Biochemist: A leucine on one of the target's helices lies directly beneath the nanobody's CDR2 loop. The target is a bacterial YqgF/RNase H-like domain-containing protein, with this sequence: MNTVPVVLAVDPGSDKIGWAVVGYDLRTYEQGIAFVSEFHRVVRRIIAERRPEVMVMGAGTAGALVLRVLADLQIDLPVRIGDEVGSTAEARRRYFADHPPTGLWRLVPLGLQIPPRPVDDYAAVIIGERYIRTNGLAMAGT

The starting nanobody, our first incumbent, reads: QVQLQESGGGLVQAGGSLRLSCAASGSSISGHLTGWYRQAPGKQREFVAISIEGLSVTAGSVKGRFTISRDNAKNTVYLQMNSLEPEDTAVYYCNVRIGRRFYWGQGTQVTVSA

Where does it sit?

Structural biologist: All the structures and binding effects here are computed, and none is measured. Numbering runs sequentially along each chain, without an antibody scheme. Your leucine is target L67. CDR2 covers its helix, from G63 to A71, and reaches the strand at V79, R80 and I81. CDR3 meets the target loop around I75 and D76.

Biochemist: Mutations are all in the nanobody. Which direction does predicted binding move with H32→Y?

Structural biologist: Nowhere; it stays about flat. Histidine and tyrosine at this CDR1 position both just graze target R80. Binder R100 gains a hydrogen bond to the target's D76 backbone, without evident benefit. The incumbent stays.

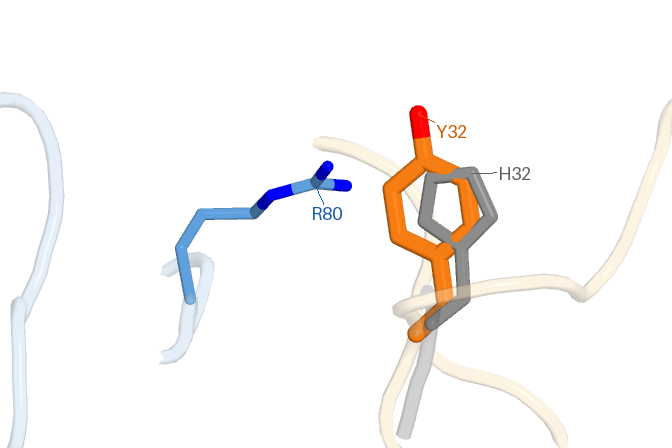
H32→Y beside target R80, with the old side chain in gray, the new one in orange and target residues in blue. The close-ups each come from a single predicted structure, whose polar contacts are dashed; only those that persist from model to model count as bonds in the text.

Biochemist: Quick sanity check on L55→Q: gain, loss, or wash?

Structural biologist: A large predicted loss. The CDR2 leucine rests against target G63 and L67, and with glutamine the complex has no reliable placement. Glycine leaves the helix surface open for a nonpolar side chain to cover, a job that probably suits an amide poorly.

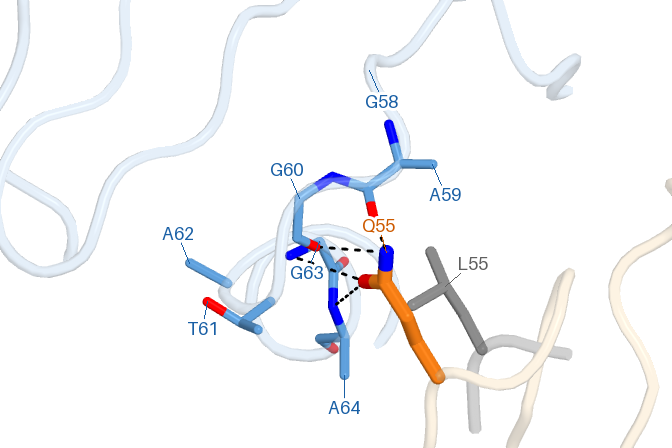
L55→Q beside the target stretch from G58 to A64.

Biochemist: Does V57→G help or hurt?

Structural biologist: It hurts badly, by prediction. This CDR2 valine lies against target A64, L67 and R68, and the glycine design finds no dependable pose. Glycine removes the side chain and loosens the backbone, and either could be responsible.

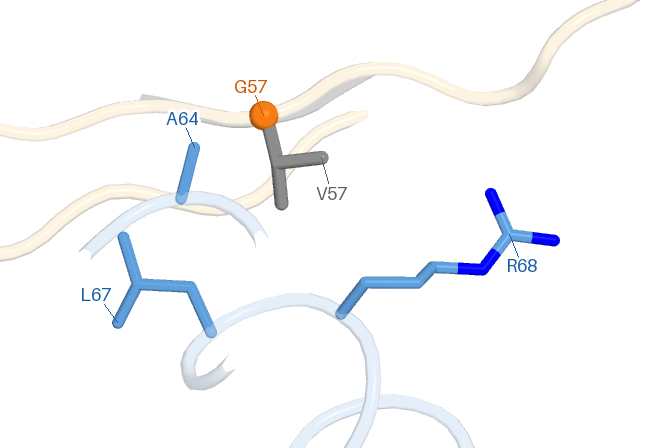
V57→G with target A64, L67 and R68.

Biochemist: What is the net effect when the incumbent takes L55→E?

Structural biologist: A large net loss in predicted binding. Again, leucine's contact with target G63 and L67 gives way to an uncertain pose. Burying a carboxylate against nonpolar surface means stripping away its water, which is likely costly. We keep leucine.

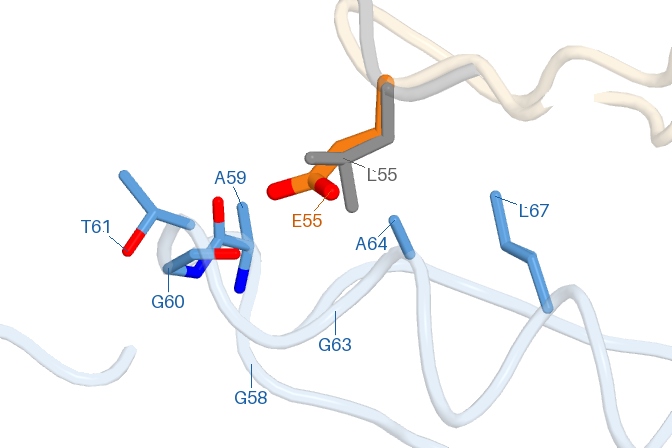
L55→E, laid onto the earlier design's pose, near target G58 to T61, G63, A64 and L67.

Biochemist: Which way does binding go with V57→S?

Structural biologist: Upward, in the prediction, and this becomes the incumbent. Serine only brushes target A64, L67 and R68, where valine sat snugly, so the contacts don't explain the gain. Given the glycine result, perhaps a small side chain relieves crowding while still restraining the loop.

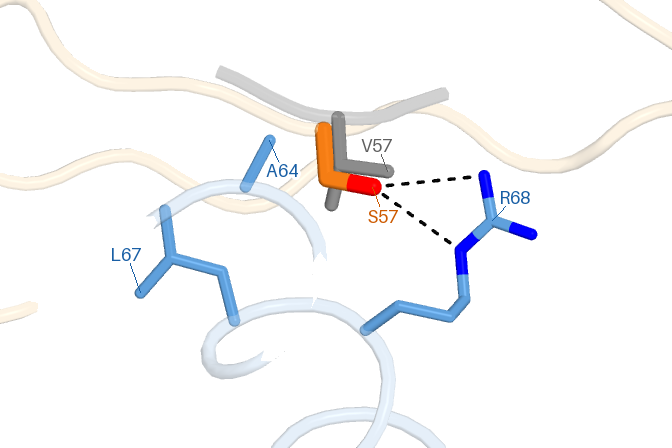
V57→S with target A64, L67 and R68.

Biochemist: R97→L + F102→H: gain, loss, or wash?

Structural biologist: A large predicted gain, and both CDR3 mutations carry forward. Arginine's hydrogen bond to the target's I75 backbone goes, and leucine lightly touches I75, L77, P78 and V79, a nonpolar stretch. At 102, phenylalanine simply leaned on I75, whereas histidine hydrogen bonds to the Q74 and I75 backbone and lies against Q74. The binder's framework joins in, with Y37 hydrogen bonding to Q74 and W104 resting against it. That network plausibly anchors the target loop, though I can't divide the credit between the mutations.

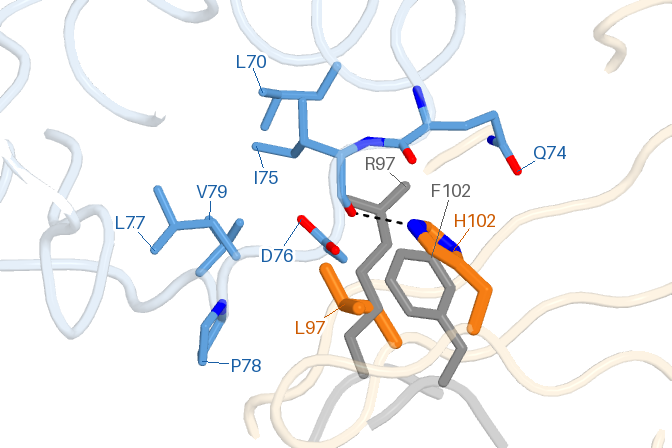
R97→L + F102→H with target L70 and the stretch from Q74 to V79.

Biochemist: Does I50→K help or hurt?

Structural biologist: It is predicted to hurt considerably. The CDR2 isoleucine covers target L67 and A71, while lysine keeps only A71. Binder L55 also loses L67, F47 loses R68, and Y37 loses its bond to Q74. New contacts, from binder G31 to R80 and S57 to L67, don't compensate. A charge in this hydrophobic patch seems to disturb the whole fit.

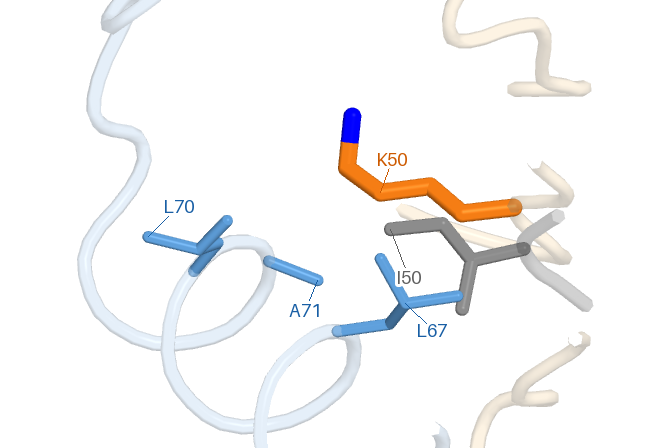
I50→K with target L67, L70 and A71.

Biochemist: What is the net effect of H102→L?

Structural biologist: A large computed loss. Leucine's side chain cannot make histidine's hydrogen bonds to the target's Q74 and I75 backbone, and it holds no lasting contact. Binder Y37 and W104 both let go of Q74, although L97 picks up D76 and G31 bonds to R80. Since this mutation stands alone, it argues that histidine supports the network around Q74.

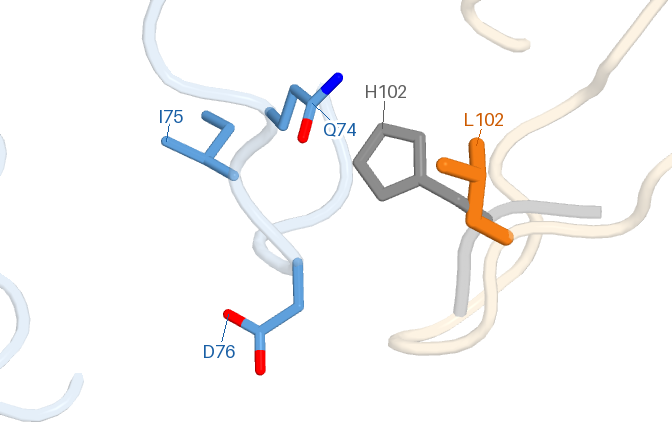
H102→L with target Q74, I75 and D76.

Biochemist: Which direction does binding move with S56→Y?

Structural biologist: Predicted binding stays essentially level, so serine remains. Both residues merely skim target A64 and L67. This CDR2 position apparently offers the ring little to bury itself against.

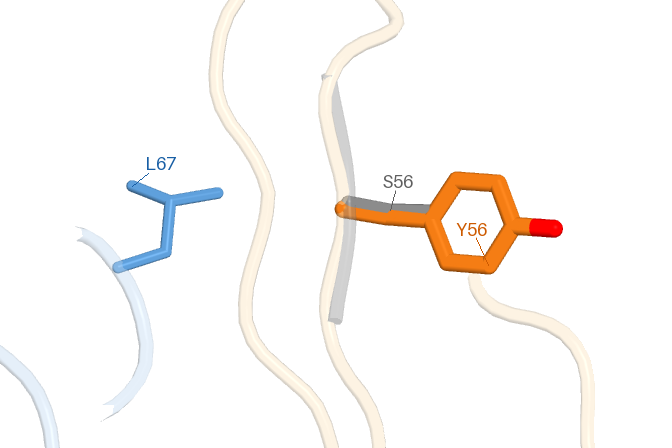
S56→Y near target L67.

Biochemist: Quick check on I52→F + S56→R: gain, loss, or wash?

Structural biologist: A predicted loss. Isoleucine bridges target L67 and the strand residues V79, R80 and I81. Phenylalanine keeps those and adds M57, while arginine at 56 stays as peripheral as serine. Binder R100 gains a bond to the D76 backbone, but H32 loses its hydrogen bond to R80 and S57 comes off A64. The ring may displace its neighbours, or the added charge may be unwelcome; this design can't separate them.

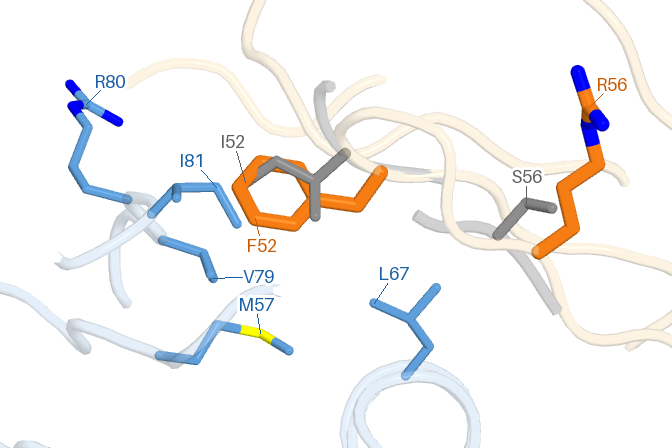
I52→F + S56→R with target M57, L67, V79, R80 and I81.

Biochemist: Does G31→K + H32→A + G54→S help or hurt?

Structural biologist: It helps, as modelled, and all three enter the incumbent. Lysine at 31 grazes target V79 and R80, just as glycine did. Alanine at 32 gives up histidine's hydrogen bond to R80, and position 54 makes no stable contact either way. The contacts offer no explanation. Replacing glycines might steady CDR1 and CDR2, but no single mutation can claim the gain.

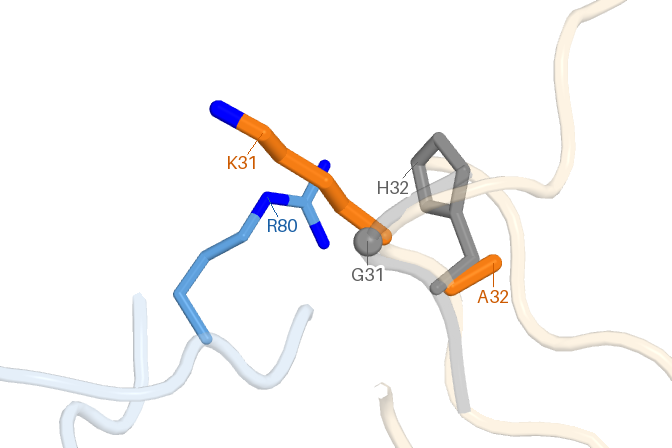
G31→K and H32→A near target R80.

Biochemist: What is the net effect when the incumbent becomes L33→F + L97→I?

Structural biologist: A large net loss is predicted. L33 in CDR1 sits against target L70, and L97 skims I75, L77, P78 and V79. After the swaps, no trustworthy pose emerges. Both replacements are hydrophobic, so I suspect shape: a bulkier ring at 33, branching nearer the backbone at 97, or both.

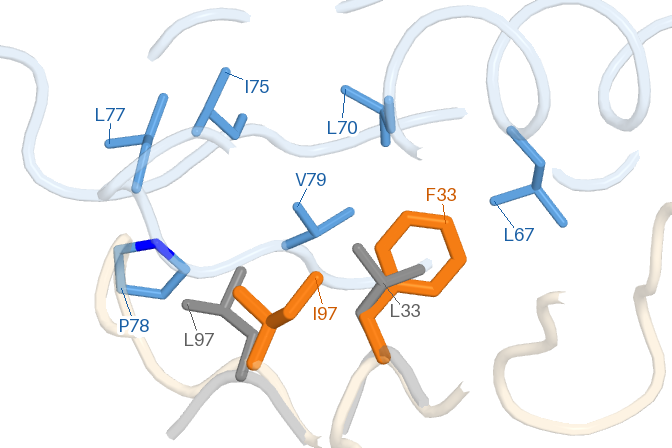
L33→F + L97→I, laid onto the earlier design's pose, with target L67, L70, I75 and L77 to V79.

Biochemist: Which way does binding move with L55→S?

Structural biologist: Sharply downward, by prediction. Leucine's close fit to target G63 and L67 dwindles to faint contact with A59 and L67. Serine, glutamine and glutamate differ in size and charge yet all fare badly, which suggests that nonpolar bulk is what matters here.

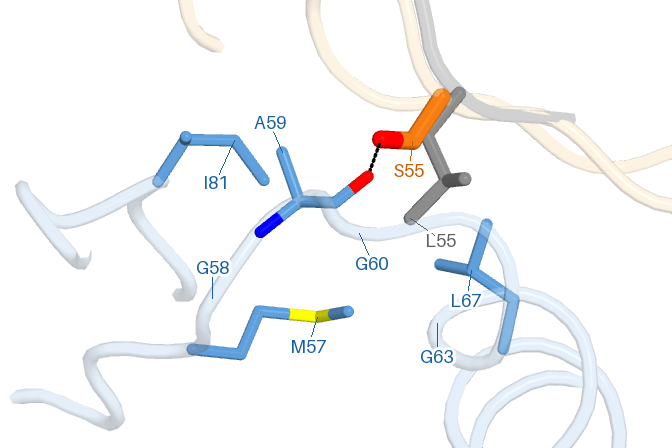
L55→S with target M57 to G60, G63, L67 and I81.

Biochemist: S57→F + L97→M: gain, loss, or wash?

Structural biologist: A large predicted loss. Phenylalanine extends serine's contact with target A64 to L67 and R68. Methionine presses against D76, L77 and P78, where leucine only brushed the loop. Binder R100 gains P78, but L33 loses L70. The larger side chains may hold the nanobody out of its preferred seat, though neither is tested alone.

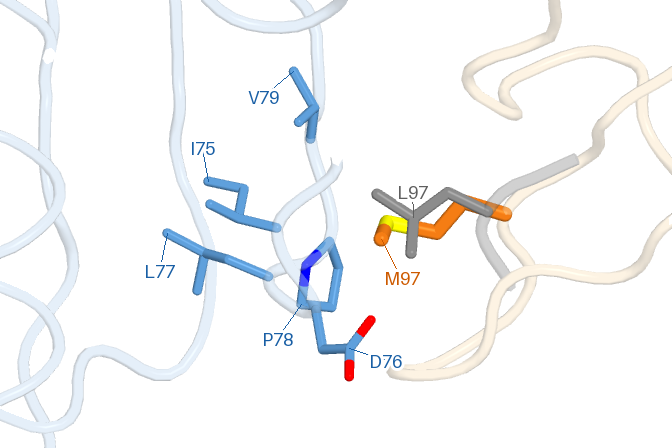
L97→M with the target stretch from I75 to V79.

Biochemist: Does S57→G + T58→Y + H102→Q help or hurt?

Structural biologist: It hurts heavily in the prediction. Glycine weakens the contact with target A64, and tyrosine, like threonine, hardly reaches R68. Glutamine still lies against Q74 and bonds to the I75 backbone, but lacks histidine's bond to the Q74 backbone. The earlier glycine result makes 57 a suspect, and that missing bond is another.

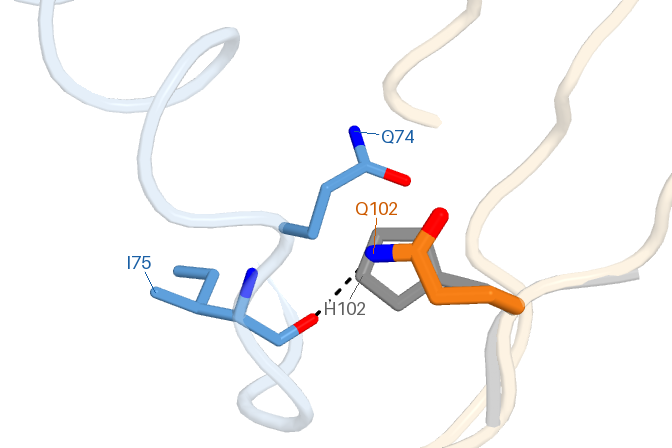
H102→Q with target Q74 and I75.

Biochemist: What is the net effect of I50→Y?

Structural biologist: A large loss in expected binding. Isoleucine touches target L67, L70 and A71. Tyrosine keeps A71 and hydrogen bonds to Q74, but abandons both leucines, even as binder S57 picks up L67. Lysine also lost L67, so a compact aliphatic fit appears to be worth more than a new polar contact.

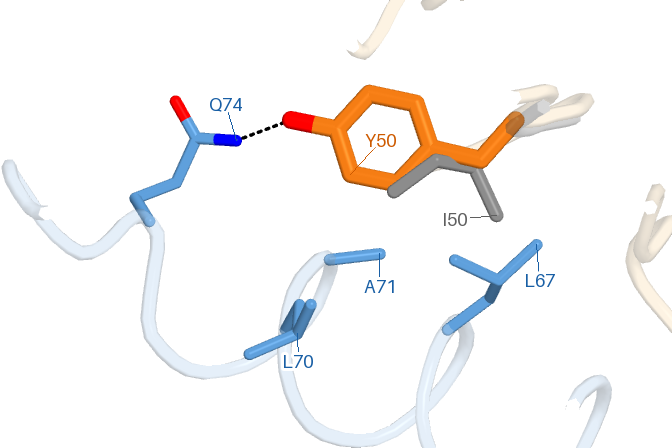
I50→Y with target L67, L70, A71 and Q74.

Biochemist: Which design comes out best overall?

Structural biologist: The one carrying G31→K + H32→A + G54→S + V57→S + R97→L + F102→H. It is predicted to bind far better than the start, with a confidently modelled interface. Its sequence is: QVQLQESGGGLVQAGGSLRLSCAASGSSISKALTGWYRQAPGKQREFVAISIESLSSTAGSVKGRFTISRDNAKNTVYLQMNSLEPEDTAVYYCNVLIGRRHYWGQGTQVTVSA

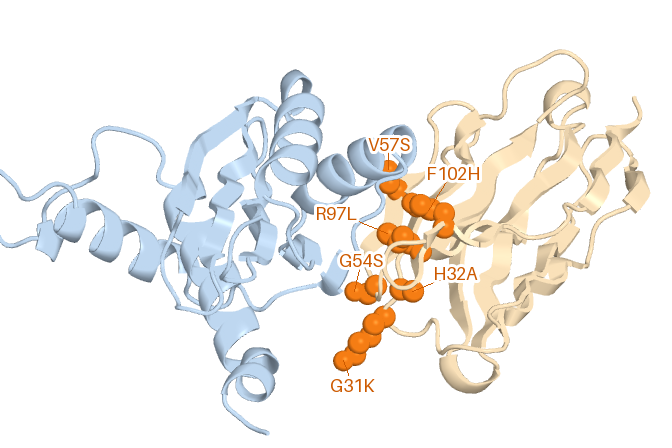
The whole final complex, with the target in pale blue, the binder in pale orange and side chains that differ from the start as orange spheres.

Biochemist: So what does this target want from a binder?

Structural biologist: The predictions favor aliphatic side chains around target L67: binder I50 spanning L67, L70 and A71, L55 covering G63, and I52 reaching the strand. Binder L33 and F47 extend that cover along the helix. At the target's Q74 and I75, they favor histidine at 102 bonding to the backbone, supported by framework Y37 and W104. Serine is the preferred residue at 57, and leucine at 97, though 97 is only ever changed alongside other positions. Binder 32 and 56 look more forgiving.

They disfavor polar or charged residues at 55, lysine or tyrosine at 50, glycine at 57 and leucine at 102. Be wary, too, of adding bulk just to touch more surface: the designs that bring phenylalanine to 33, 52 or 57, each with a companion mutation, all lose predicted binding.